# Substitutions in a minibinder designed against a DUF2141 domain-containing protein

Target, a DUF2141 domain-containing protein from Lewinellaceae: MLALLFHLLLLVPGPQSVDLIVTTTGEATGKVHVAVFATPEDFASDASLTGTVQPFTQPSTKLALDLPAAGTYVFAAFQDLNGNGKLDTNFLGVPTEPYGFTRTPPSKWRSPSFGEVATEIGDGAAVARIQLKTWKEY

Starting binder, 87 residues: MMSYRELLKKLIKELEKFVKESGKDDEKSHRFMEKLKKKFEEAPDQEALEDIFDEMIEFAMENEPKFSSSFKRKFRQIFEMFYELNQ

Here is the predicted structure of the unmutated complex.
Amino acid sequence: MLALLFHLLLLVPGPQSVDLIVTTTGEATGKVHVAVFATPEDFASDASLTGTVQPFTQPSTKLALDLPAAGTYVFAAFQDLNGNGKLDTNFLGVPTEPYGFTRTPPSKWRSPSFGEVATEIGDGAAVARIQLKTWKEY
Amino acid sequence: MMSYRELLKKLIKELEKFVKESGKDDEKSHRFMEKLKKKFEEAPDQEALEDIFDEMIEFAMENEPKFSSSFKRKFRQIFEMFYELNQ
């Protein structure tokens, strides 16, 4: 009985709140789109765990995110300038709108892997930061 | 297997073909191509080649509406080869 209850607590960690602070190198117009990914497979397939959309505000935009547990997540954000709800890309697959992660991708010539841009979210209140940049600025 | 320089030369050649076919009144594109070819001929190292590639991609993004579907597909194929080289 006690051992079973202990295993259940380990398998289902409590919810975790994260404050995500988003800034941009350009004008803070349009909307900030945030997507959160819990696994490498989900990130590679664009299958977000959760997300939010909020008008961009000066000098930064703060977004509150609720995660199911402490763990490793990718936080991806972009500035949606045309209101279509997607990160626009050109015919080469290169982003045409400002975007970013909590960690700088090691190369702008390829999509980053989960491990290259993921962030550890521990127990307790957490703060994460993303600075949006155009592809050229990377 | 093609080198980075050989692939870049191929991209420049395809872009020059496009500019010649599309741009009777596009003096800006002709000047861009002349500068790009000169930079390529004078490129001393990989960093210079990468700068030339960046400039081409910016040009491609600015001028995408002018491109034919066949040009976009061919340019994308060569771009994907560069992507693989940077893995």
């Amino acid at each position: 009985m006690l051992a079973l209850l202990f295993h259940l607590l380990l398998l289902v960690p409590g919810p975790q709140s994260v404050d995500l602070i988003v800034t941009t190198t350009g004008e803070a117009t349009g909307k900030v789109h945030v997507a959160v990914f819990a696994t490498p497979e989900d990130f590679a397939s664009d299958a977000s765990l959760t997300g939010t959309v909020q008008p961009f505000t000066q000098p930064s935009t703060k977004l509150a995110l609720d995660l199911p547990a402490a763990g490793t997540y990718v936080f991806a954000a972009f500035q949606d300038l045309n209101g279509n709800g997607k990160l626009d890309t050109n015919f080469l697959g290169v982003p045409t709108e400002p975007y970013g992660f909590t960690r700088t991708p090691p190369s702008k010539w390829r999509s980053p892997s989960f491990g290259e841009v993921a962030t550890e979210i521990g127990d307790g209140a957490a703060v994460a930061r993303i600075q949006l940049k155009t592809w050229k600025e990377y | 297997m093609m080198s980075y320089r050989e692939l870049l030369k191929k991209l420049i050649k395809e872009l020059e073909k496009f500019v010649k076919e599309s741009g009777k009144d596009d003096e800006k594109s002709h000047r861009f191509m002349e500068k790009l070819k000169k930079k390529f001929e004078e490129a001393p190292d990989q960093e210079a080649l990468e700068d030339i590639f960046d400039e081409m991609i910016e040009f491609a993004m600015e001028n995408e509406p002018k491109f034919s579907s066949s040009f976009k597909r061919k340019f994308r194929q060569i771009f994907e080869m560069f992507y693989e080289l940077n893995q």

The site comprised two target loops, Asn90 to Pro95 and Lys108 to Ser111, together with the helical residues Trp135 and Lys136. The starting binder could not be placed on the target with confidence. All structures and outcomes here were computed, and none was measured in an assay. Each mutant was made from, and compared with, the best design so far.

## Mutant 1: p.Ala60Ile

Given p.Ala60Ile, the binder was expected to bind no differently from the starting design. The larger side chain, in helix 3, lay against target Phe91 in the model. That hydrophobic contact brought no evident advantage, and alanine was retained.

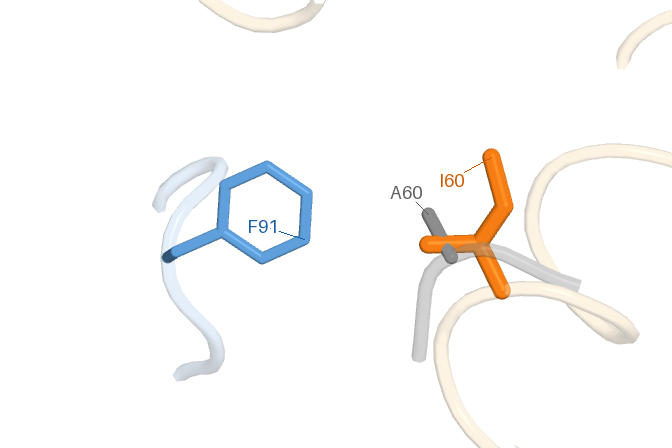
The p.Ala60Ile substitution beside target Phe91, with the old side chain in gray, the new one in orange and the target in blue. Each close-up shows one of several predicted models, with close polar atoms joined by dashes; the text goes by what most predictions agree on, which may be fewer bonds.

## Mutant 2: p.Phe67Asn

According to the prediction, p.Phe67Asn made the binder worse at holding the target. A small polar amide replaced an aromatic ring in the loop between helices 3 and 4. Neither version had a reliable placement, so contacts could not explain the loss. Phe67 was kept.

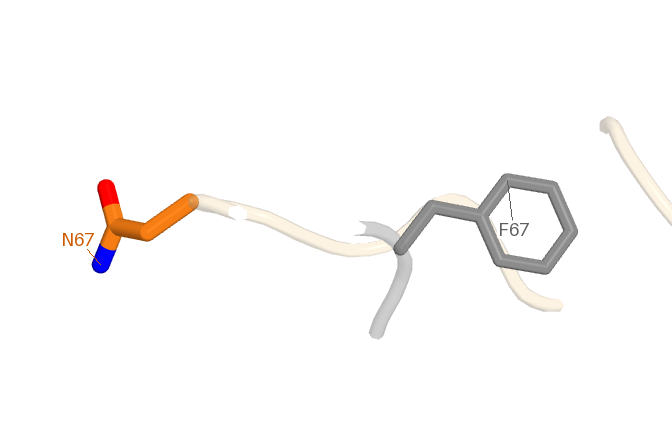
The p.Phe67Asn substitution, with the old binder laid onto the new pose and no target residue near enough to draw.

## Mutant 3: p.Arg76Met

Against the starting design, p.Arg76Met likely lost on predicted binding. Methionine removed a positive charge and hydrogen-bond donors from helix 4. With the complex uncertain before and after, no particular contact could be blamed, and arginine stayed.

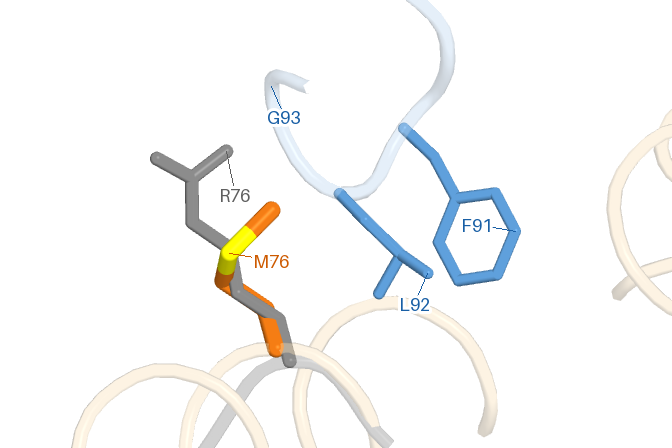
The p.Arg76Met substitution with target Phe91, Leu92 and Gly93.

## Mutant 4: p.Phe79Tyr

In the p.Phe79Tyr variant, the predicted interaction with the target was strengthened. The binder now adopted a defined position, with Tyr79 of helix 4 resting on target Leu92 and Val94. An aromatic ring suits these aliphatic side chains, but phenylalanine also has one, and the contacts did not reveal what the added hydroxyl contributed. This mutant became the best design so far.

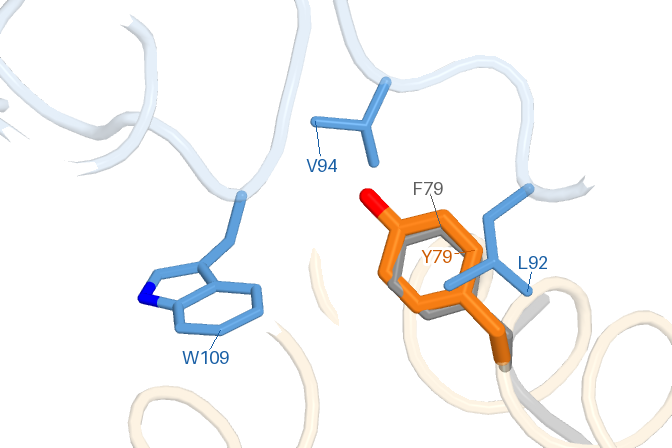
The p.Phe79Tyr substitution with target Leu92, Val94 and Trp109.

## Mutant 5: p.Arg76Lys

In models of the complex, the p.Arg76Lys variant bound about as favorably as the best design so far. Binder Arg76 had hydrogen-bonded to the backbone of target Phe91 and leaned on Leu92. Lysine kept the bond but lost the Leu92 contact, while binder Ile57 reached target Val94. Together with the methionine result, this suggested that a positively charged donor suited the position. The substitution was not adopted.

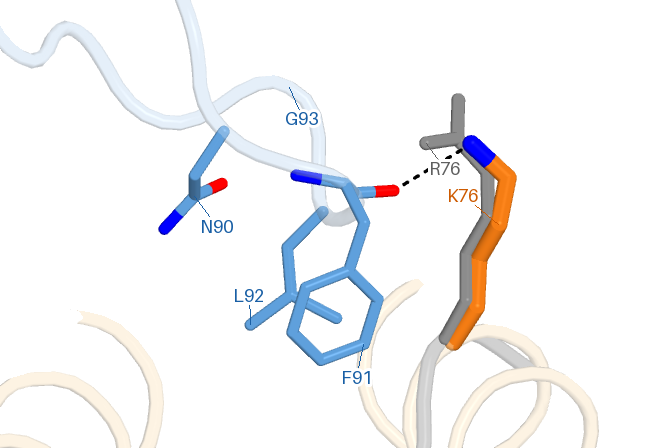
The p.Arg76Lys substitution beside target Asn90, Phe91, Leu92 and Gly93.

## Mutant 6: p.Phe75Tyr

Given p.Phe75Tyr, the binder was expected to bind far worse. Phe75, in helix 4, had nestled against target Phe91 and Leu92, whereas the mutant could no longer be positioned reliably. The same hydroxyl that helped at position 79 may have been too bulky or too polar for this hydrophobic spot. Phenylalanine was retained.

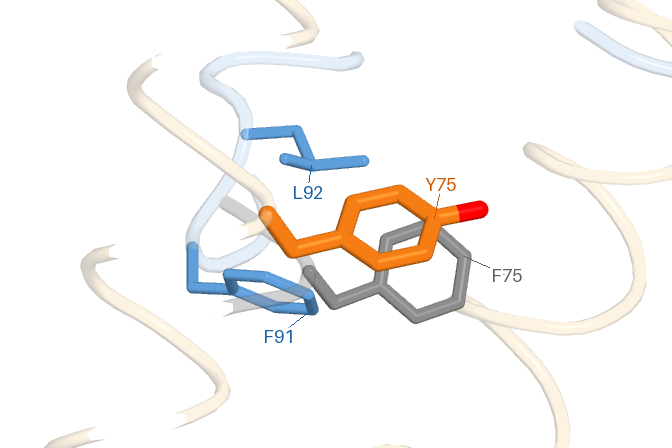
The p.Phe75Tyr substitution with target Phe91 and Leu92.

## Mutant 7: p.Glu50Leu

According to the prediction, p.Glu50Leu made the binder far better at holding the target. Glu50, in helix 3, had only grazed target Trp109, whereas leucine settled against it. A nonpolar side chain probably covered the indole ring better than a carboxylate, which is costly to remove from water. Binder Ile57 also gained contact with target Val94, although that had occurred with p.Arg76Lys without net benefit. Leu50 was carried forward with Tyr79.

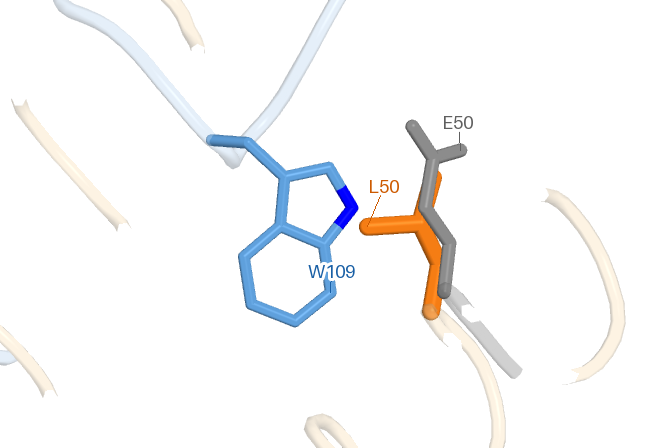
The p.Glu50Leu substitution beside target Trp109.

## Mutant 8: p.Glu64Asn

Against the best design so far, p.Glu64Asn likely lost on predicted binding, and by a wide margin. Glu64, in helix 3, had lain against target Phe91, and with asparagine the complex became uncertain. The shorter side chain may have failed to reach the ring, or its weaker helix preference may have unsettled the end of the helix. Glu64 was kept.

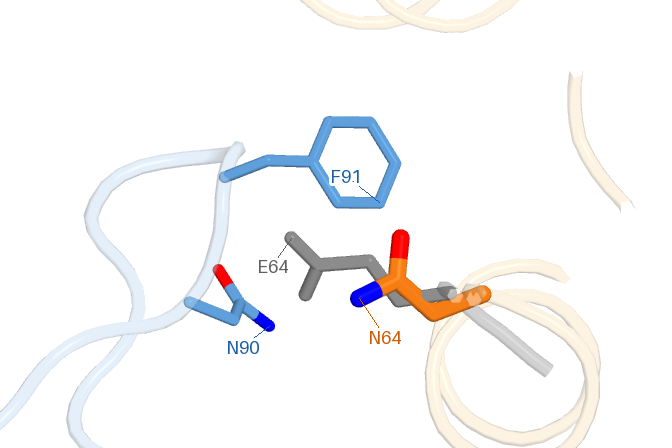
The p.Glu64Asn substitution with target Asn90 and Phe91.

## Mutant 9: p.Tyr83Phe

In the p.Tyr83Phe variant, the predicted interaction was preserved. Tyr83, in helix 4, had touched target Trp109 and Arg110 and hydrogen-bonded to the backbone and side chain of Ser111. Phenylalanine gave up those bonds but kept the ring contacts, so the ring appeared to matter more than the hydroxyl. With no gain, tyrosine stayed.

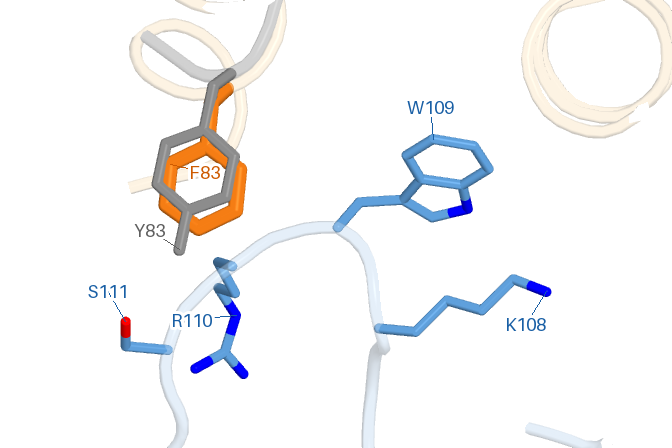
The p.Tyr83Phe substitution with target Lys108, Trp109, Arg110 and Ser111.

## Mutant 10: p.Glu58Tyr

In models of the complex, the p.Glu58Tyr variant bound about as favorably as the best design so far. Glu58, in helix 3, had rested on target Lys136 and formed a salt bridge with it. Tyrosine remained against the lysine and hydrogen-bonded to its backbone instead. The charge pair therefore seemed replaceable, but the substitution was not carried forward.

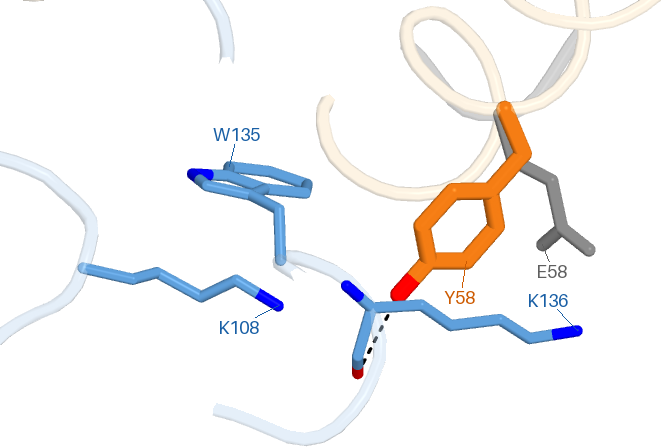
The p.Glu58Tyr substitution with target Lys108, Trp135 and Lys136.

## Mutant 11: p.Lys72Ser

Given p.Lys72Ser, the binder was expected to bind far worse. Both residues, in helix 4, touched target Phe91, so the contacts alone did not explain the drop. Lysine's long chain may have covered more of the ring, its charge may have favored the aromatic face, or serine may have weakened the helix. Lys72 was retained.

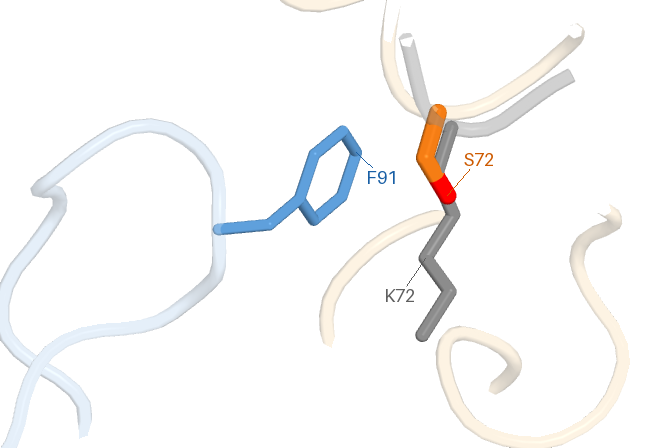
The p.Lys72Ser substitution beside target Phe91.

## Mutant 12: p.Phe67Tyr

According to the prediction, p.Phe67Tyr made the binder worse at holding the target. Either ring met target Phe91 from the binder's loop, and binder Ile57 even gained contact with target Leu92, so no lost contact accounted for the result. Since asparagine had also fared worse, the position seemed to prefer a wholly nonpolar side chain. Phe67 again stayed.

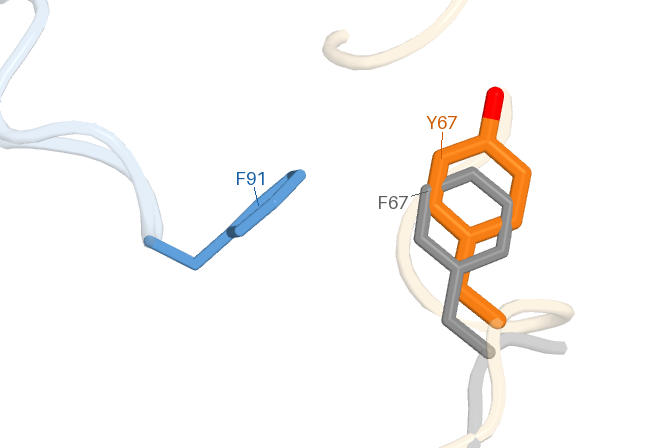
The p.Phe67Tyr substitution beside target Phe91.

## Mutant 13: p.Ala60Ser

Against the best design so far, p.Ala60Ser likely tied on predicted binding. Serine touched target Phe91 from helix 3, as alanine had. Isoleucine had also been neutral, albeit in the starting design, suggesting some tolerance of both size and polarity here. Alanine was kept.

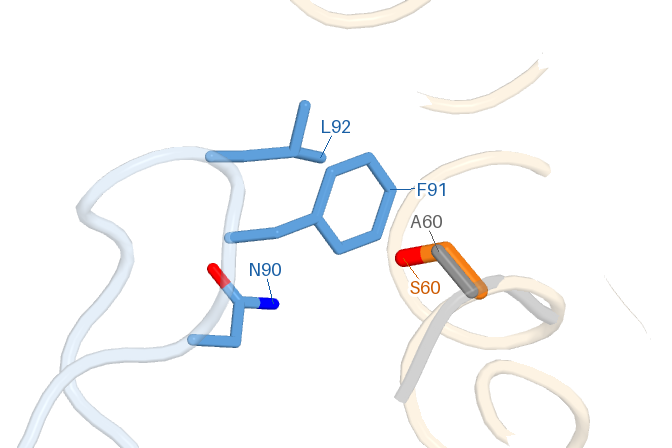
The p.Ala60Ser substitution with target Asn90, Phe91 and Leu92.

## Mutant 14: p.Glu58Val

In the p.Glu58Val variant, the predicted interaction was strengthened. Valine gave up the salt bridge to target Lys136 but still lay against that residue. Exposed salt bridges often contribute little, and a compact nonpolar group may have fitted the lysine's hydrocarbon stem better than glutamate or bulky tyrosine, although the contacts did not establish this. Val58 joined Leu50 and Tyr79 in the best design so far.

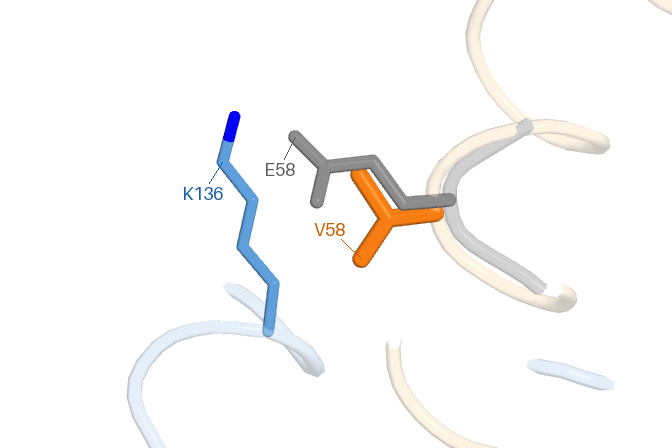
The p.Glu58Val substitution beside target Lys136.

## Mutant 15: p.Tyr83Phe

In models of the complex, the p.Tyr83Phe variant, now carrying Val58, bound about as favorably as the best design so far. In this background, binder Tyr83 touched target Arg110 and hydrogen-bonded to Ser111. Phenylalanine lost the bonds, kept Arg110 and added contact with Trp109. The hydroxyl again appeared dispensable, but without an improvement tyrosine was retained.

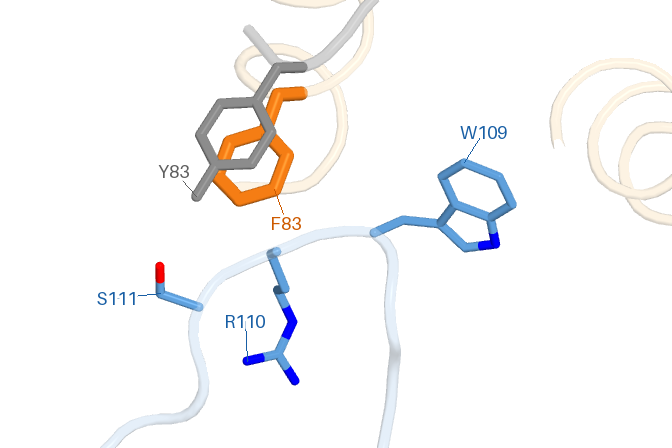
The p.Tyr83Phe substitution with target Trp109, Arg110 and Ser111.

## Mutant 16: p.Met81Ala

Given p.Met81Ala, the binder was expected to bind no differently. Neither residue at this helix 4 position made lasting contact with the target, and alanine suits a helix well, which probably explained the tie. The substitution was not adopted.

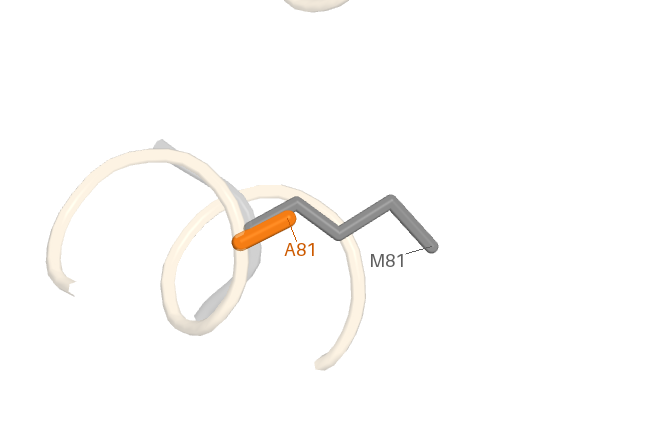
The p.Met81Ala substitution, with no target residue near enough to draw.

## Mutant 17: p.Asn86Asp

According to the prediction, p.Asn86Asp made the binder far worse at holding the target. Asn86, near the end of helix 4, had rested on target Trp109. Aspartate kept that contact and added a hydrogen bond to target Ser107. Because the two side chains are similar in shape, the likeliest cause was the negative charge beside the electron-rich indole, which the new bond apparently could not offset. Asn86 was kept.

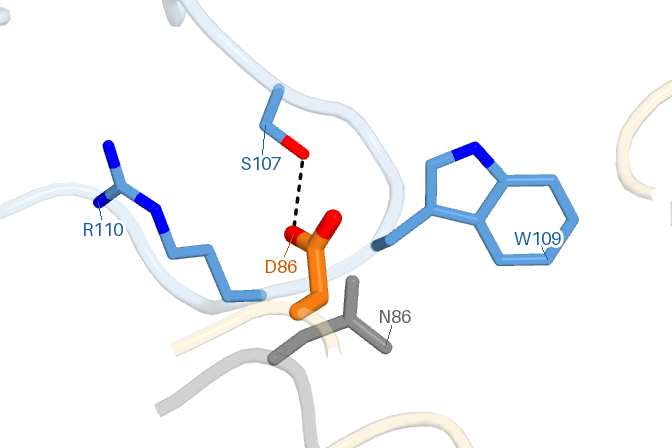
The p.Asn86Asp substitution with target Ser107, Trp109 and Arg110.

## Final design: p.Glu50Leu/p.Glu58Val/p.Phe79Tyr

The best design overall was mutant 14: MMSYRELLKKLIKELEKFVKESGKDDEKSHRFMEKLKKKFEEAPDQEALLDIFDEMIVFAMENEPKFSSSFKRKFRQIYEMFYELNQ

Its interface was modelled with confidence, and it was predicted to bind far better than the starting design.

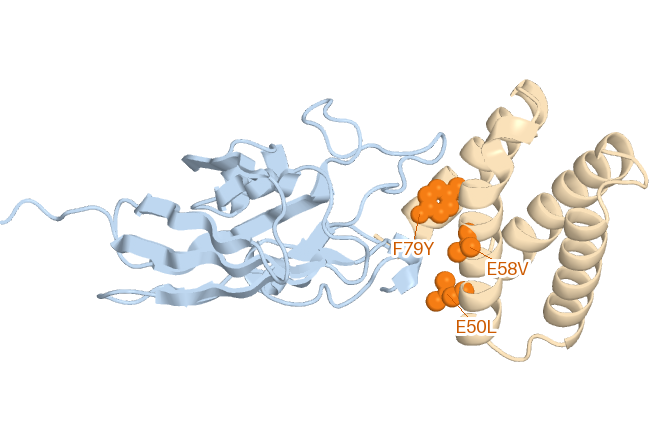
The final complex, with the target in pale blue, the binder in pale orange and the side chains that differ from the start as orange spheres.

## What the predictions favored against this target

The modelled interface centered on two aromatic target residues, Phe91 and Trp109, engaged by binder helices 3 and 4 and the loop between them.

Around target Phe91 and Leu92, the predictions favored phenylalanine at binder positions 67 and 75, the long side chains of Glu64 and Lys72, and arginine or lysine at 76 to bond with the Phe91 backbone. Tyrosine was preferred at 79, against target Leu92 and Val94. Position 60 was permissive.

Around target Trp109, they favored nonpolar leucine at binder position 50 and neutral asparagine at 86. Either aromatic residue tried at 83 served beside target Arg110, and compact valine at 58 did best against target Lys136. Binder Phe53, Ile57, Met61 and Phe82 completed the hydrophobic surface over target Val94, Trp109 and Trp135, while Asp54 touched both tryptophans and formed a salt bridge with target Lys108. These positions were not varied, so their preferences remained untested.

The predictions argued against acidic residues at binder positions 50 and 86, added polarity at 67 or 75, the shorter polar residues tried at 64 and 72, and methionine at 76. Overall, they favored close coverage of the target's exposed hydrophobic side chains, while a hydrogen bond or salt bridge was no guarantee of a better design.